# Designing a minibinder against mycothiol acetyltransferase

The target is mycothiol acetyltransferase from Micrococcales, possibly a single domain of it. The site combines a loop near the end of the chain with several strands and a nearby stretch of helix and loop.

Target sequence: MRTATVADLAAVERVEQAAERSVQIESVRAAILDPGRTVVVAVVDGEVVGWAKTHLYPDADGPAPAGHYLGGVTVAPEHRRQGVGAALTEARLAWLAPRTAAVHYLVNAANTASIELHRRWGFREVARASSFHRVPFAGGVGLLMTADLRPGVSVS

Starting binder, 70 residues: SLLEDMDFNNFEAELKKLMDKLAKEMSGPELKKWLEQFLKQVAEETGMDDDNYDEMTAEYMQKYSPYFQR

In silico complex, binder last:
């Protein structure tokens, strides 16, 4: 796992294409260059096989706090179910821990597998709504989950 | 713009109103392309994660498929 640079944009695009997705490459570039966000890549045998990002909302939106949120994770199909996705999440949390007291995650309430997986890292349900930060959800119900990153950030 | 005025707490109803209006002004294929681009714009502006974007796209492209066959 390592932090992405703009030199990784082509590799991110290849991973998205392999996963049959469309990525907005300028959005990824903006995330890489934003000091308040991180983009991480997973490398196997010299090739990028997965990537993930965070998002930073400067303002609260109702029950959804301002602050740092986990964004999307993409893993190339041939490397799925090998712990790459979990490693990408752990890398983002390690980057966030010295920078913030809490991290948030928005997920469809029907995505039981992701909800249970994220409990591993201390995420707990905080609210349910039809949208958070103007993010809507298929089926009309989303979950706001939050993990406390304290006291793992203190070095003073 | 359309996203500034949209009530995301009632996204499904707001989208239906817009689709019904645009269906009177566009061909089926034009409306399909418009909806694809609109959902992509929603994802960009909200910071929606890619799994949520895929789920939303699959749901609404299927839901409005009768509109595209005109």
């Amino acid at each position: 796992m390592r932090t992405a640079t703009v030199a990784d944009l082509a590799a991110v695009e290849r991973v998205e294409q392999a996963a049959e997705r469309s990525v907005q490459i300028e959005s990824v570039r903006a995330a890489i260059l934003d000091p308040g966000r991180t983009v991480v890549v997973a490398v196997v045998d010299g090739e990028v096989v997965g990537w993930a990002k965070t998002h930073l909302y400067p303002d609260a939106d109702g029950p959804a706090p301002a602050g740092h949120y986990l964004g999307g994770v993409t893993v190339a199909p041939e490397h799925r179910r090998q712990g790459v996705g979990a490693a990408l999440t752990e890398a983002r949390l390690a980057w966030l821990a010295p920078r913030t007291a809490a991290v948030h995650y928005l997920v469809n309430a029907a995505n039981t597998a992701s909800i249970e997986l994220h409990r591993r890292w201390g995420f707990r349900e905080v609210a349910r709504a039809s949208s958070f930060h103007r993010v809507p959800f298929a089926g009309g119900v989303g979950l706001l989950m939050t993990a406390d990153l304290r006291p793992g950030v203190s070095v003073s | 713009s359309l996203l500034e005025d949209m009530d995301f707490n009632n996204f499904e109803a707001e989208l239906k109103k817009l689709m019904d209006k645009l269906a009177k002004e566009m061909s089926g294929p034009e409306l399909k392309k418009w909806l694809e681009q609109f959902l992509k714009q929603v994802a960009e502006e909200t910071g929606m994660d890619d799994d949520n974007y895929d789920e939303m796209t699959a749901e609404y492209m299927q839901k409005y498929s009768p509109y595209f066959q005109r």

Every structure here, and every gain, loss or tie, is computed rather than measured.

Initially, binder residues F8, F11, V42, M48 and M56 gather around target P136, while binder D51 and D54 form salt bridges with target R21. Each round mutates the template, meaning the best binder so far.

## The P136 loop and its surroundings

Round 1. When F8R is introduced, the predicted complex is far weaker. Binder F8 sits in a loop and rests against target R134 and P136, whereas the arginine variant cannot be placed reliably. Putting a charge where a nonpolar ring meets proline is a plausible cause, but there are no dependable new contacts to check.

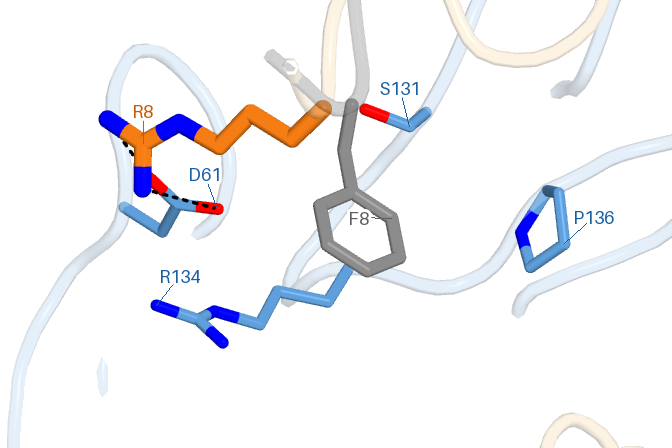
F8R near target S131, R134 and P136, with the old side chain gray, the new one orange and target residues blue. The close-ups each come from a single predicted structure, whose polar contacts are dashed; the text goes by what most predictions agree on, which may be fewer bonds.

Round 2. The F11V+D54P variant falls far short of the template in predicted binding, and its position on the target is uncertain. Binder F11 in helix 1 normally touches target P136, and D54 in helix 3 pairs with target R21. Valine has less reach, while proline removes a charge and can distort a helix, so either could be responsible.

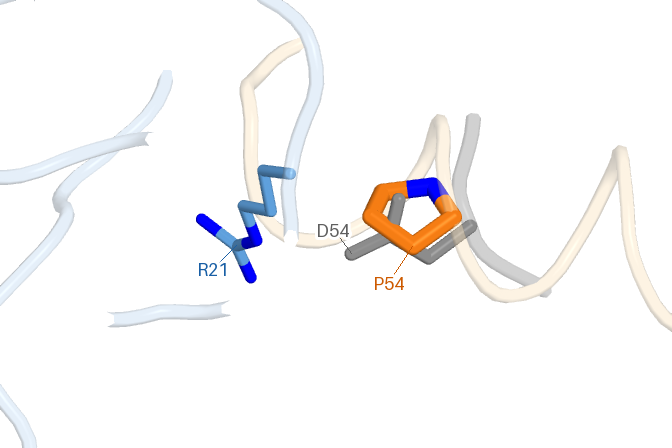
D54P beside target R21, with the variant laid onto the template's pose.

Round 3. My guess from the modelling is that F8Y+M48Y+D49I greatly weakens binding. All are binder loop positions: F8 and M48 lie against target P136, and D49 grazes target G71 and G72. No trustworthy arrangement emerges for the variant, so I cannot separate the tyrosines' bulk and hydroxyls from the loss of the acid.

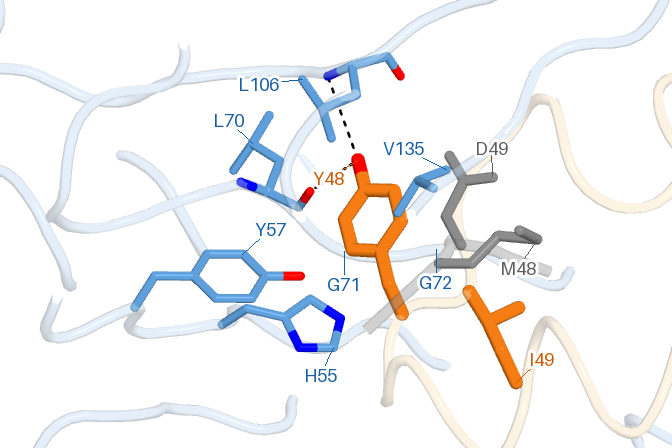
M48Y and D49I near target H55, G71, G72 and V135.

Round 4. For predicted binding, E59F is beneficial, and it enters the template. This helix 3 position contacts target A138 before and after, but a phenyl ring probably suits alanine's methyl group better than a carboxylate does. Binder E55 also gains a hydrogen bond to target N111.

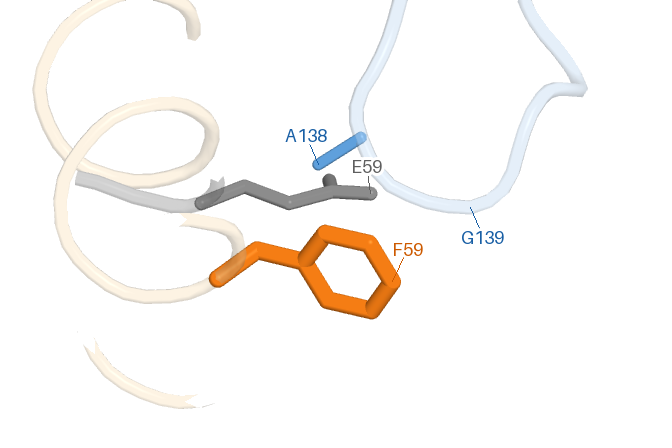
E59F beside target A138 and G139.

## The area around K53 and the flanks of the P136 loop

Round 5. With G47E+N52H, the modelled complex is tighter, and both mutations are kept. Binder G47, in a loop, only brushes target G71. Glutamate there forms salt bridges with target R37 and K53, hydrogen bonds to S27 and leans on H55. Binder H52 retains the asparagine's hydrogen bond to the target P136 backbone and its contact with F137.

Other contacts shift too: binder D49, for instance, trades a hydrogen bond to target Y105 for a salt bridge to K53. Supplying an acid to a basic patch looks like the main benefit, though the pair does not isolate it.

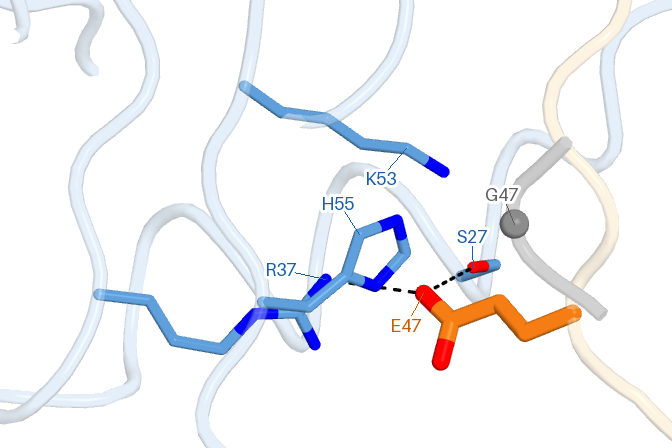
G47E among target S27, R37, K53 and H55.

Round 6. The F8L+N9K+V42L variant roughly matches the template in predicted binding and is not adopted. Binder L8 still touches target R134 but no longer P136, while L42 in helix 2 keeps valine's contact with that proline. Binder K9 holds the backbone hydrogen bond to target S130 but gives up asparagine's bond to S131.

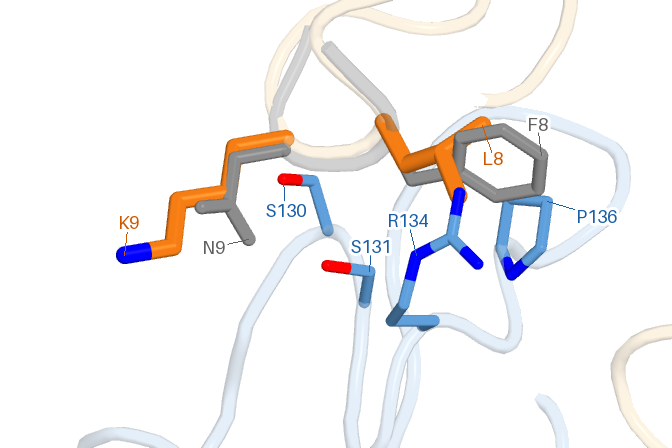
F8L and N9K near target S130, S131, R134 and P136.

Round 7. I expect N9K+E12D to leave binding about unchanged, so the template stays. The bond to target S131 disappears again. Binder E12 in helix 1 hydrogen bonds to the backbone of target G139 and G140, which the shorter aspartate hardly reaches. The contacts do not explain why these losses cost so little.

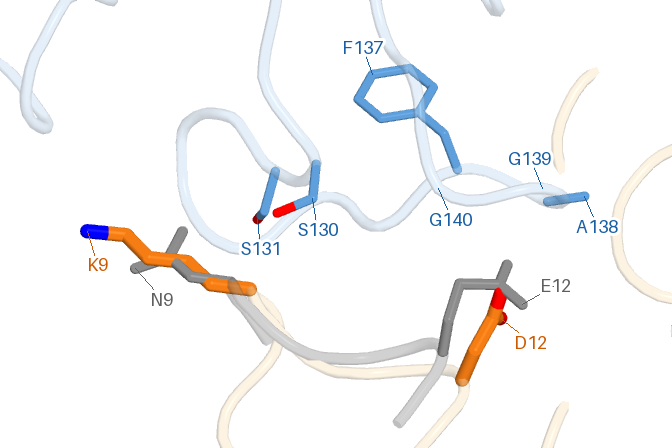
E12D and N9K with target S130, S131, G139 and G140.

Round 8. E12Q+D51N+F59N is very harmful to predicted binding. Binder Q12 loses the bonds to target G139 and G140, and position 51 is marginal with either residue. Binder N59 still meets target A138 but loses G139, and neighbouring binder Y60 comes away from A138. Since round 7 tolerates losing the glycine bonds, I suspect the missing ring, although removing two negative charges could also matter.

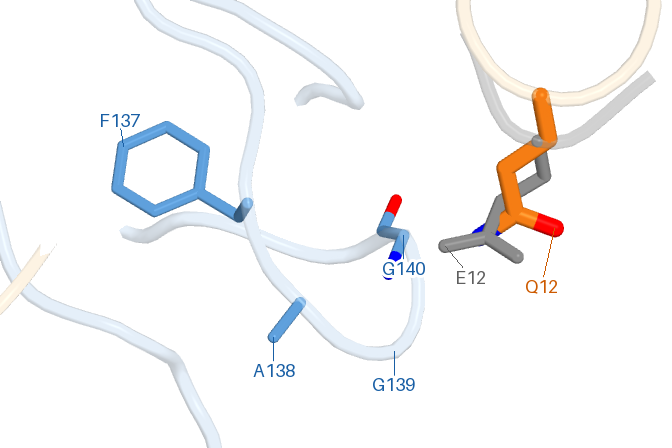
E12Q beside target F137, A138, G139 and G140.

## Binder helix 3 and nearby loops

Round 9. When E55Q is introduced, the computed complex is weaker. Binder E55 lies against target N108, while glutamine only skims N108, N111 and A138. The side chains are nearly the same size, which suggests that the carboxylate's charge or hydrogen bonding matters.

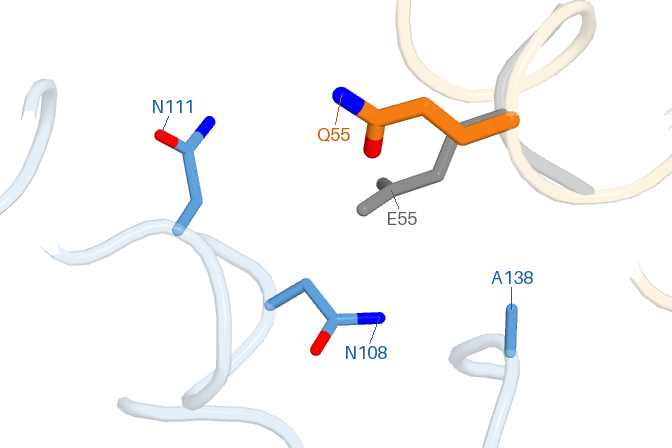
E55Q near target N108, N111 and A138.

Round 10. The E47G+D50S variant underperforms the template in predicted binding. Binder S50 replaces an acid uncomfortably close to target E16 and hydrogen bonds to both E16 and the S22 backbone. Glycine at binder position 47, however, gives up the links to target S27, R37 and K53, and binder D54 loses its salt bridge to target R21. Those losses probably outweigh any local relief.

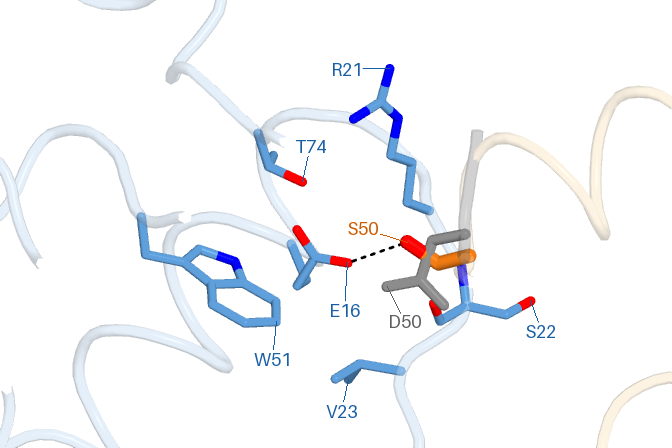
D50S near target E16, R21 and S22.

Round 11. My prediction is that F8L+D54T+Y60A weakens binding. Binder T54 cannot form the salt bridge to target R21, A60 lacks tyrosine's steady contact with target A138, and L8 lets go of target P136. F8L is tolerated in round 6, so the helix 3 mutations are the likelier causes.

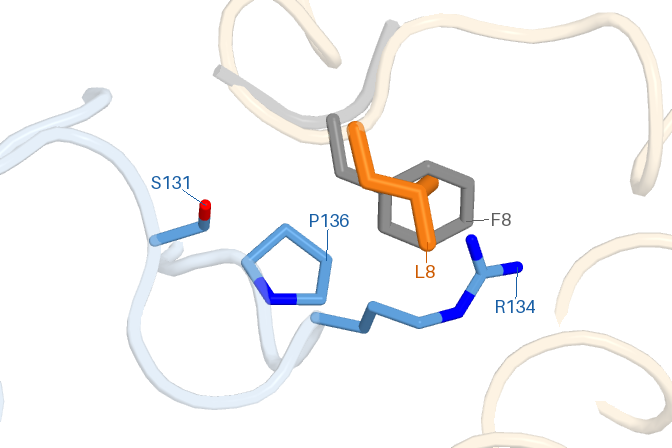
F8L near target S131, R134 and P136.

## Packing along the target loop from S130 to G140

Round 12. For modelled binding, F8L+E12D+V42L is beneficial, and all three mutations join the template. Binder L8 keeps only target R134, D12 sits almost clear of target G139 and G140, and L42 stays on target P136. Meanwhile, binder M48 shifts from target P136 to V135. The nonpolar side chains may fit together better, but the contacts, mostly losses, offer no clear explanation.

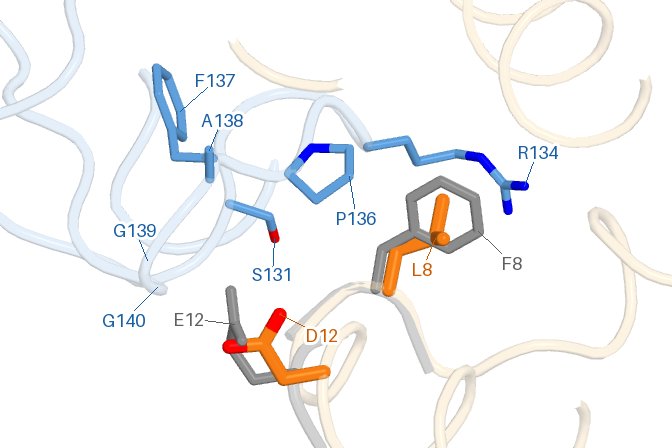
F8L and E12D with target R134, P136, G139 and G140.

Round 13. With N9K alone, the predicted complex is weaker. The backbone bond to target S130 survives, but the bond to S131 goes, as does the contact between binder M48 and target V135. Asparagine's short amide seems better suited to the serine. The accompanying mutations may mask this cost in rounds 6 and 7.

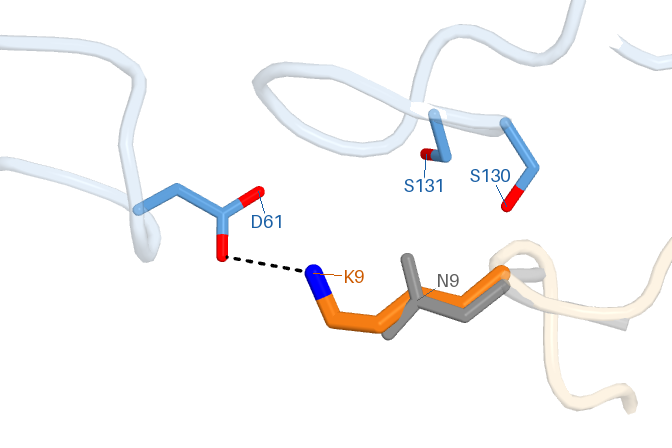
N9K near target D61, S130 and S131.

Round 14. The L42I variant trails the template in predicted binding. Both isomers touch target P136, so the contacts do not account for the difference. Isoleucine, like the original valine, branches next to the backbone and may suit binder helix 2 less well than leucine.

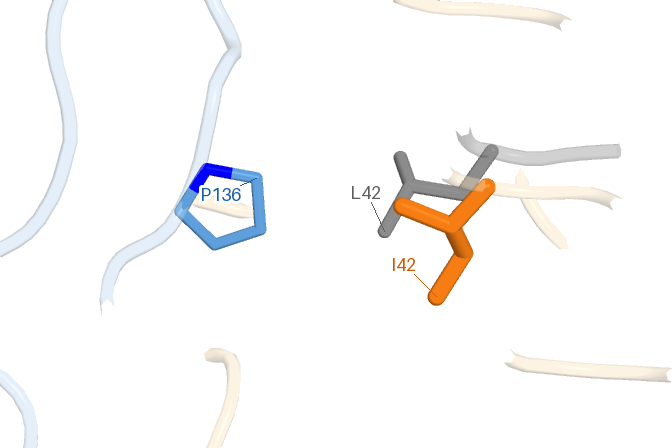
L42I beside target P136.

Round 15. I expect D12F+T46V to weaken binding greatly. Binder F12 finds no lasting partner, where aspartate at least grazes target G139 and G140. Binder V46 in helix 2 engages target R134 and V135 more than threonine does, but binder E44 loses target Q24 and binder M48 loses V135. An unpartnered ring or the missing threonine hydroxyl could be the problem.

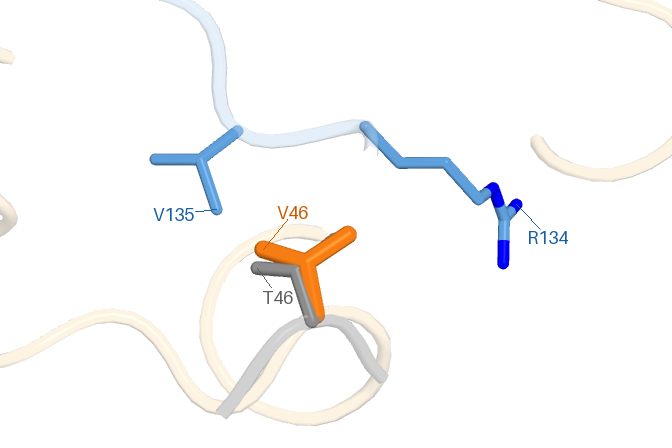
T46V beside target R134 and V135.

## The acidic stretch leading into binder helix 3

Round 16. E55Q, retried on the current template, is harmful to predicted binding. Glutamate's contact with target N108 again dwindles with glutamine. Seeing this in two backgrounds strengthens the case for the acid.

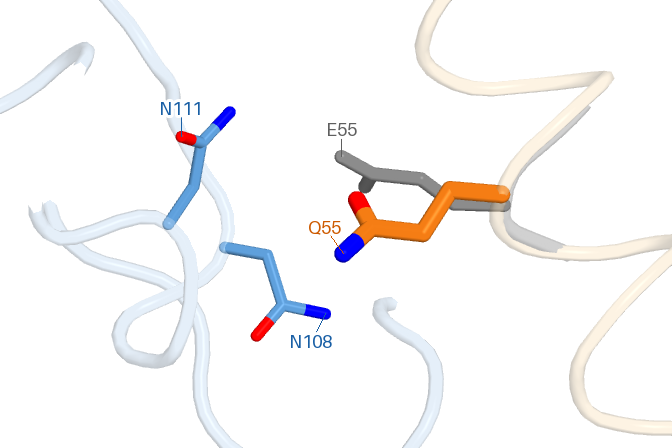
E55Q near target N108 and N111.

Round 17. When D50P+E55Q is introduced, the modelled complex is weaker. Binder P50 removes the like-charge pairing with target E16 and settles against E16, V23 and W51. However, binder Q55 has no stable target contact, and binder E47 loses its salt bridge to target K53. E55Q is costly alone, so proline's own effect remains unclear.

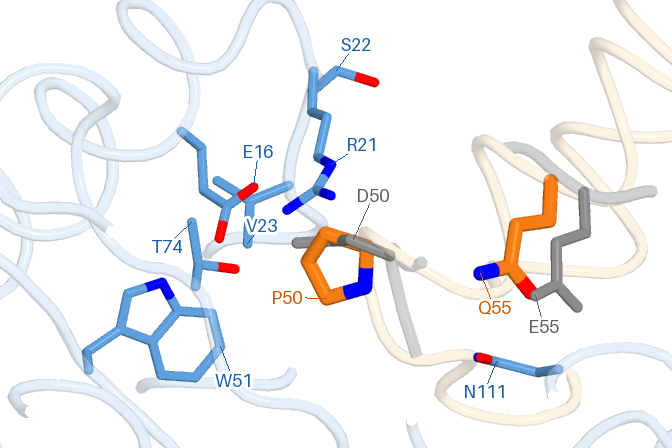
D50P and E55Q with target E16, V23, W51 and N111.

Round 18. The D49I+D50P+E55Q variant underperforms the template in predicted binding. Binder D49 forms a salt bridge with target K53 and hydrogen bonds to H55 and the G72 backbone. Isoleucine touches target G71, G72 and Y105 but cannot replace those polar links. Binder P50 rests on target R21 and G72, while Q55 hardly reaches target N108. The new packing apparently fails to offset the losses.

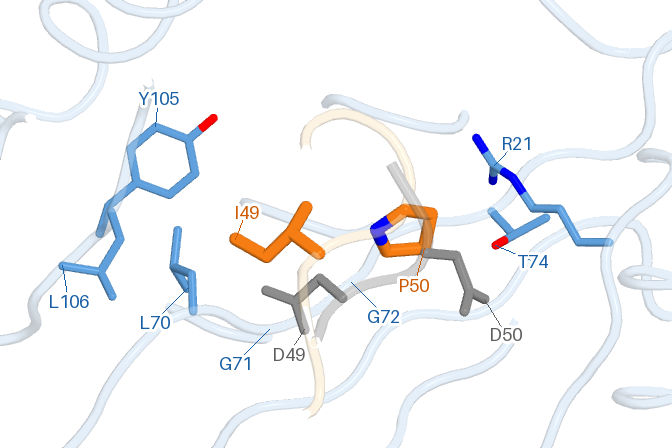
D49I and D50P near target R21, G71, G72 and Y105.

## The whole interface

The best design comes from round 12 and carries F8L+E12D+V42L+G47E+N52H+E59F. Its predicted binding is far better than that of the starting binder, and its interface is modelled with confidence.

Final sequence: SLLEDMDLNNFDAELKKLMDKLAKEMSGPELKKWLEQFLKQLAEETEMDDDHYDEMTAFYMQKYSPYFQR

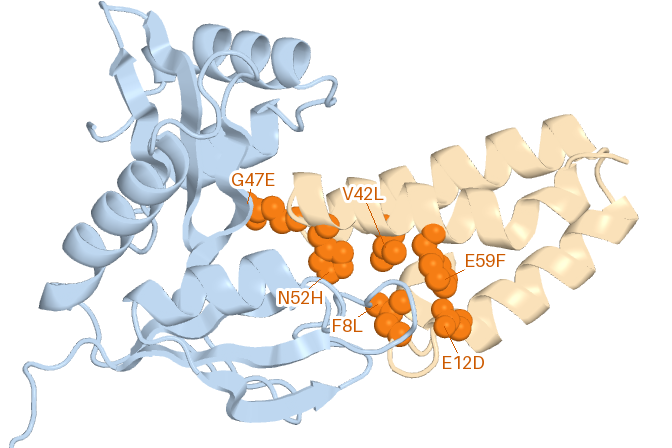
The final complex, with the target pale blue, the binder pale orange and side chains that differ from the start as orange spheres.

The predictions favor a nonpolar cover over the target loop from R134 to G139. Binder L8, F11, L42, M48, M56, F59 and Y60 provide it, and single mutations support phenylalanine over glutamate at 59 and leucine over isoleucine at 42. Hydrogen bonds border this cover, from binder N9 to target S130 and S131, and from binder H52 to the target P136 backbone.

Elsewhere, the predictions favor acids: binder E47 facing target R37 and K53, binder D49 facing target K53 and H55, binder D54 facing target R21, and binder E55 facing target N108. Only E55 is tested alone, so the others rest on contacts and combined mutations.

On the binder, the predictions argue against arginine at 8, lysine at 9, isoleucine at 42 and glutamine at 55. They also disfavor the combinations that remove those acids or strip the rings from 11, 59 or 60. Judge any new contact by what it displaces, since several variants gain one locally and still fare worse in predicted binding.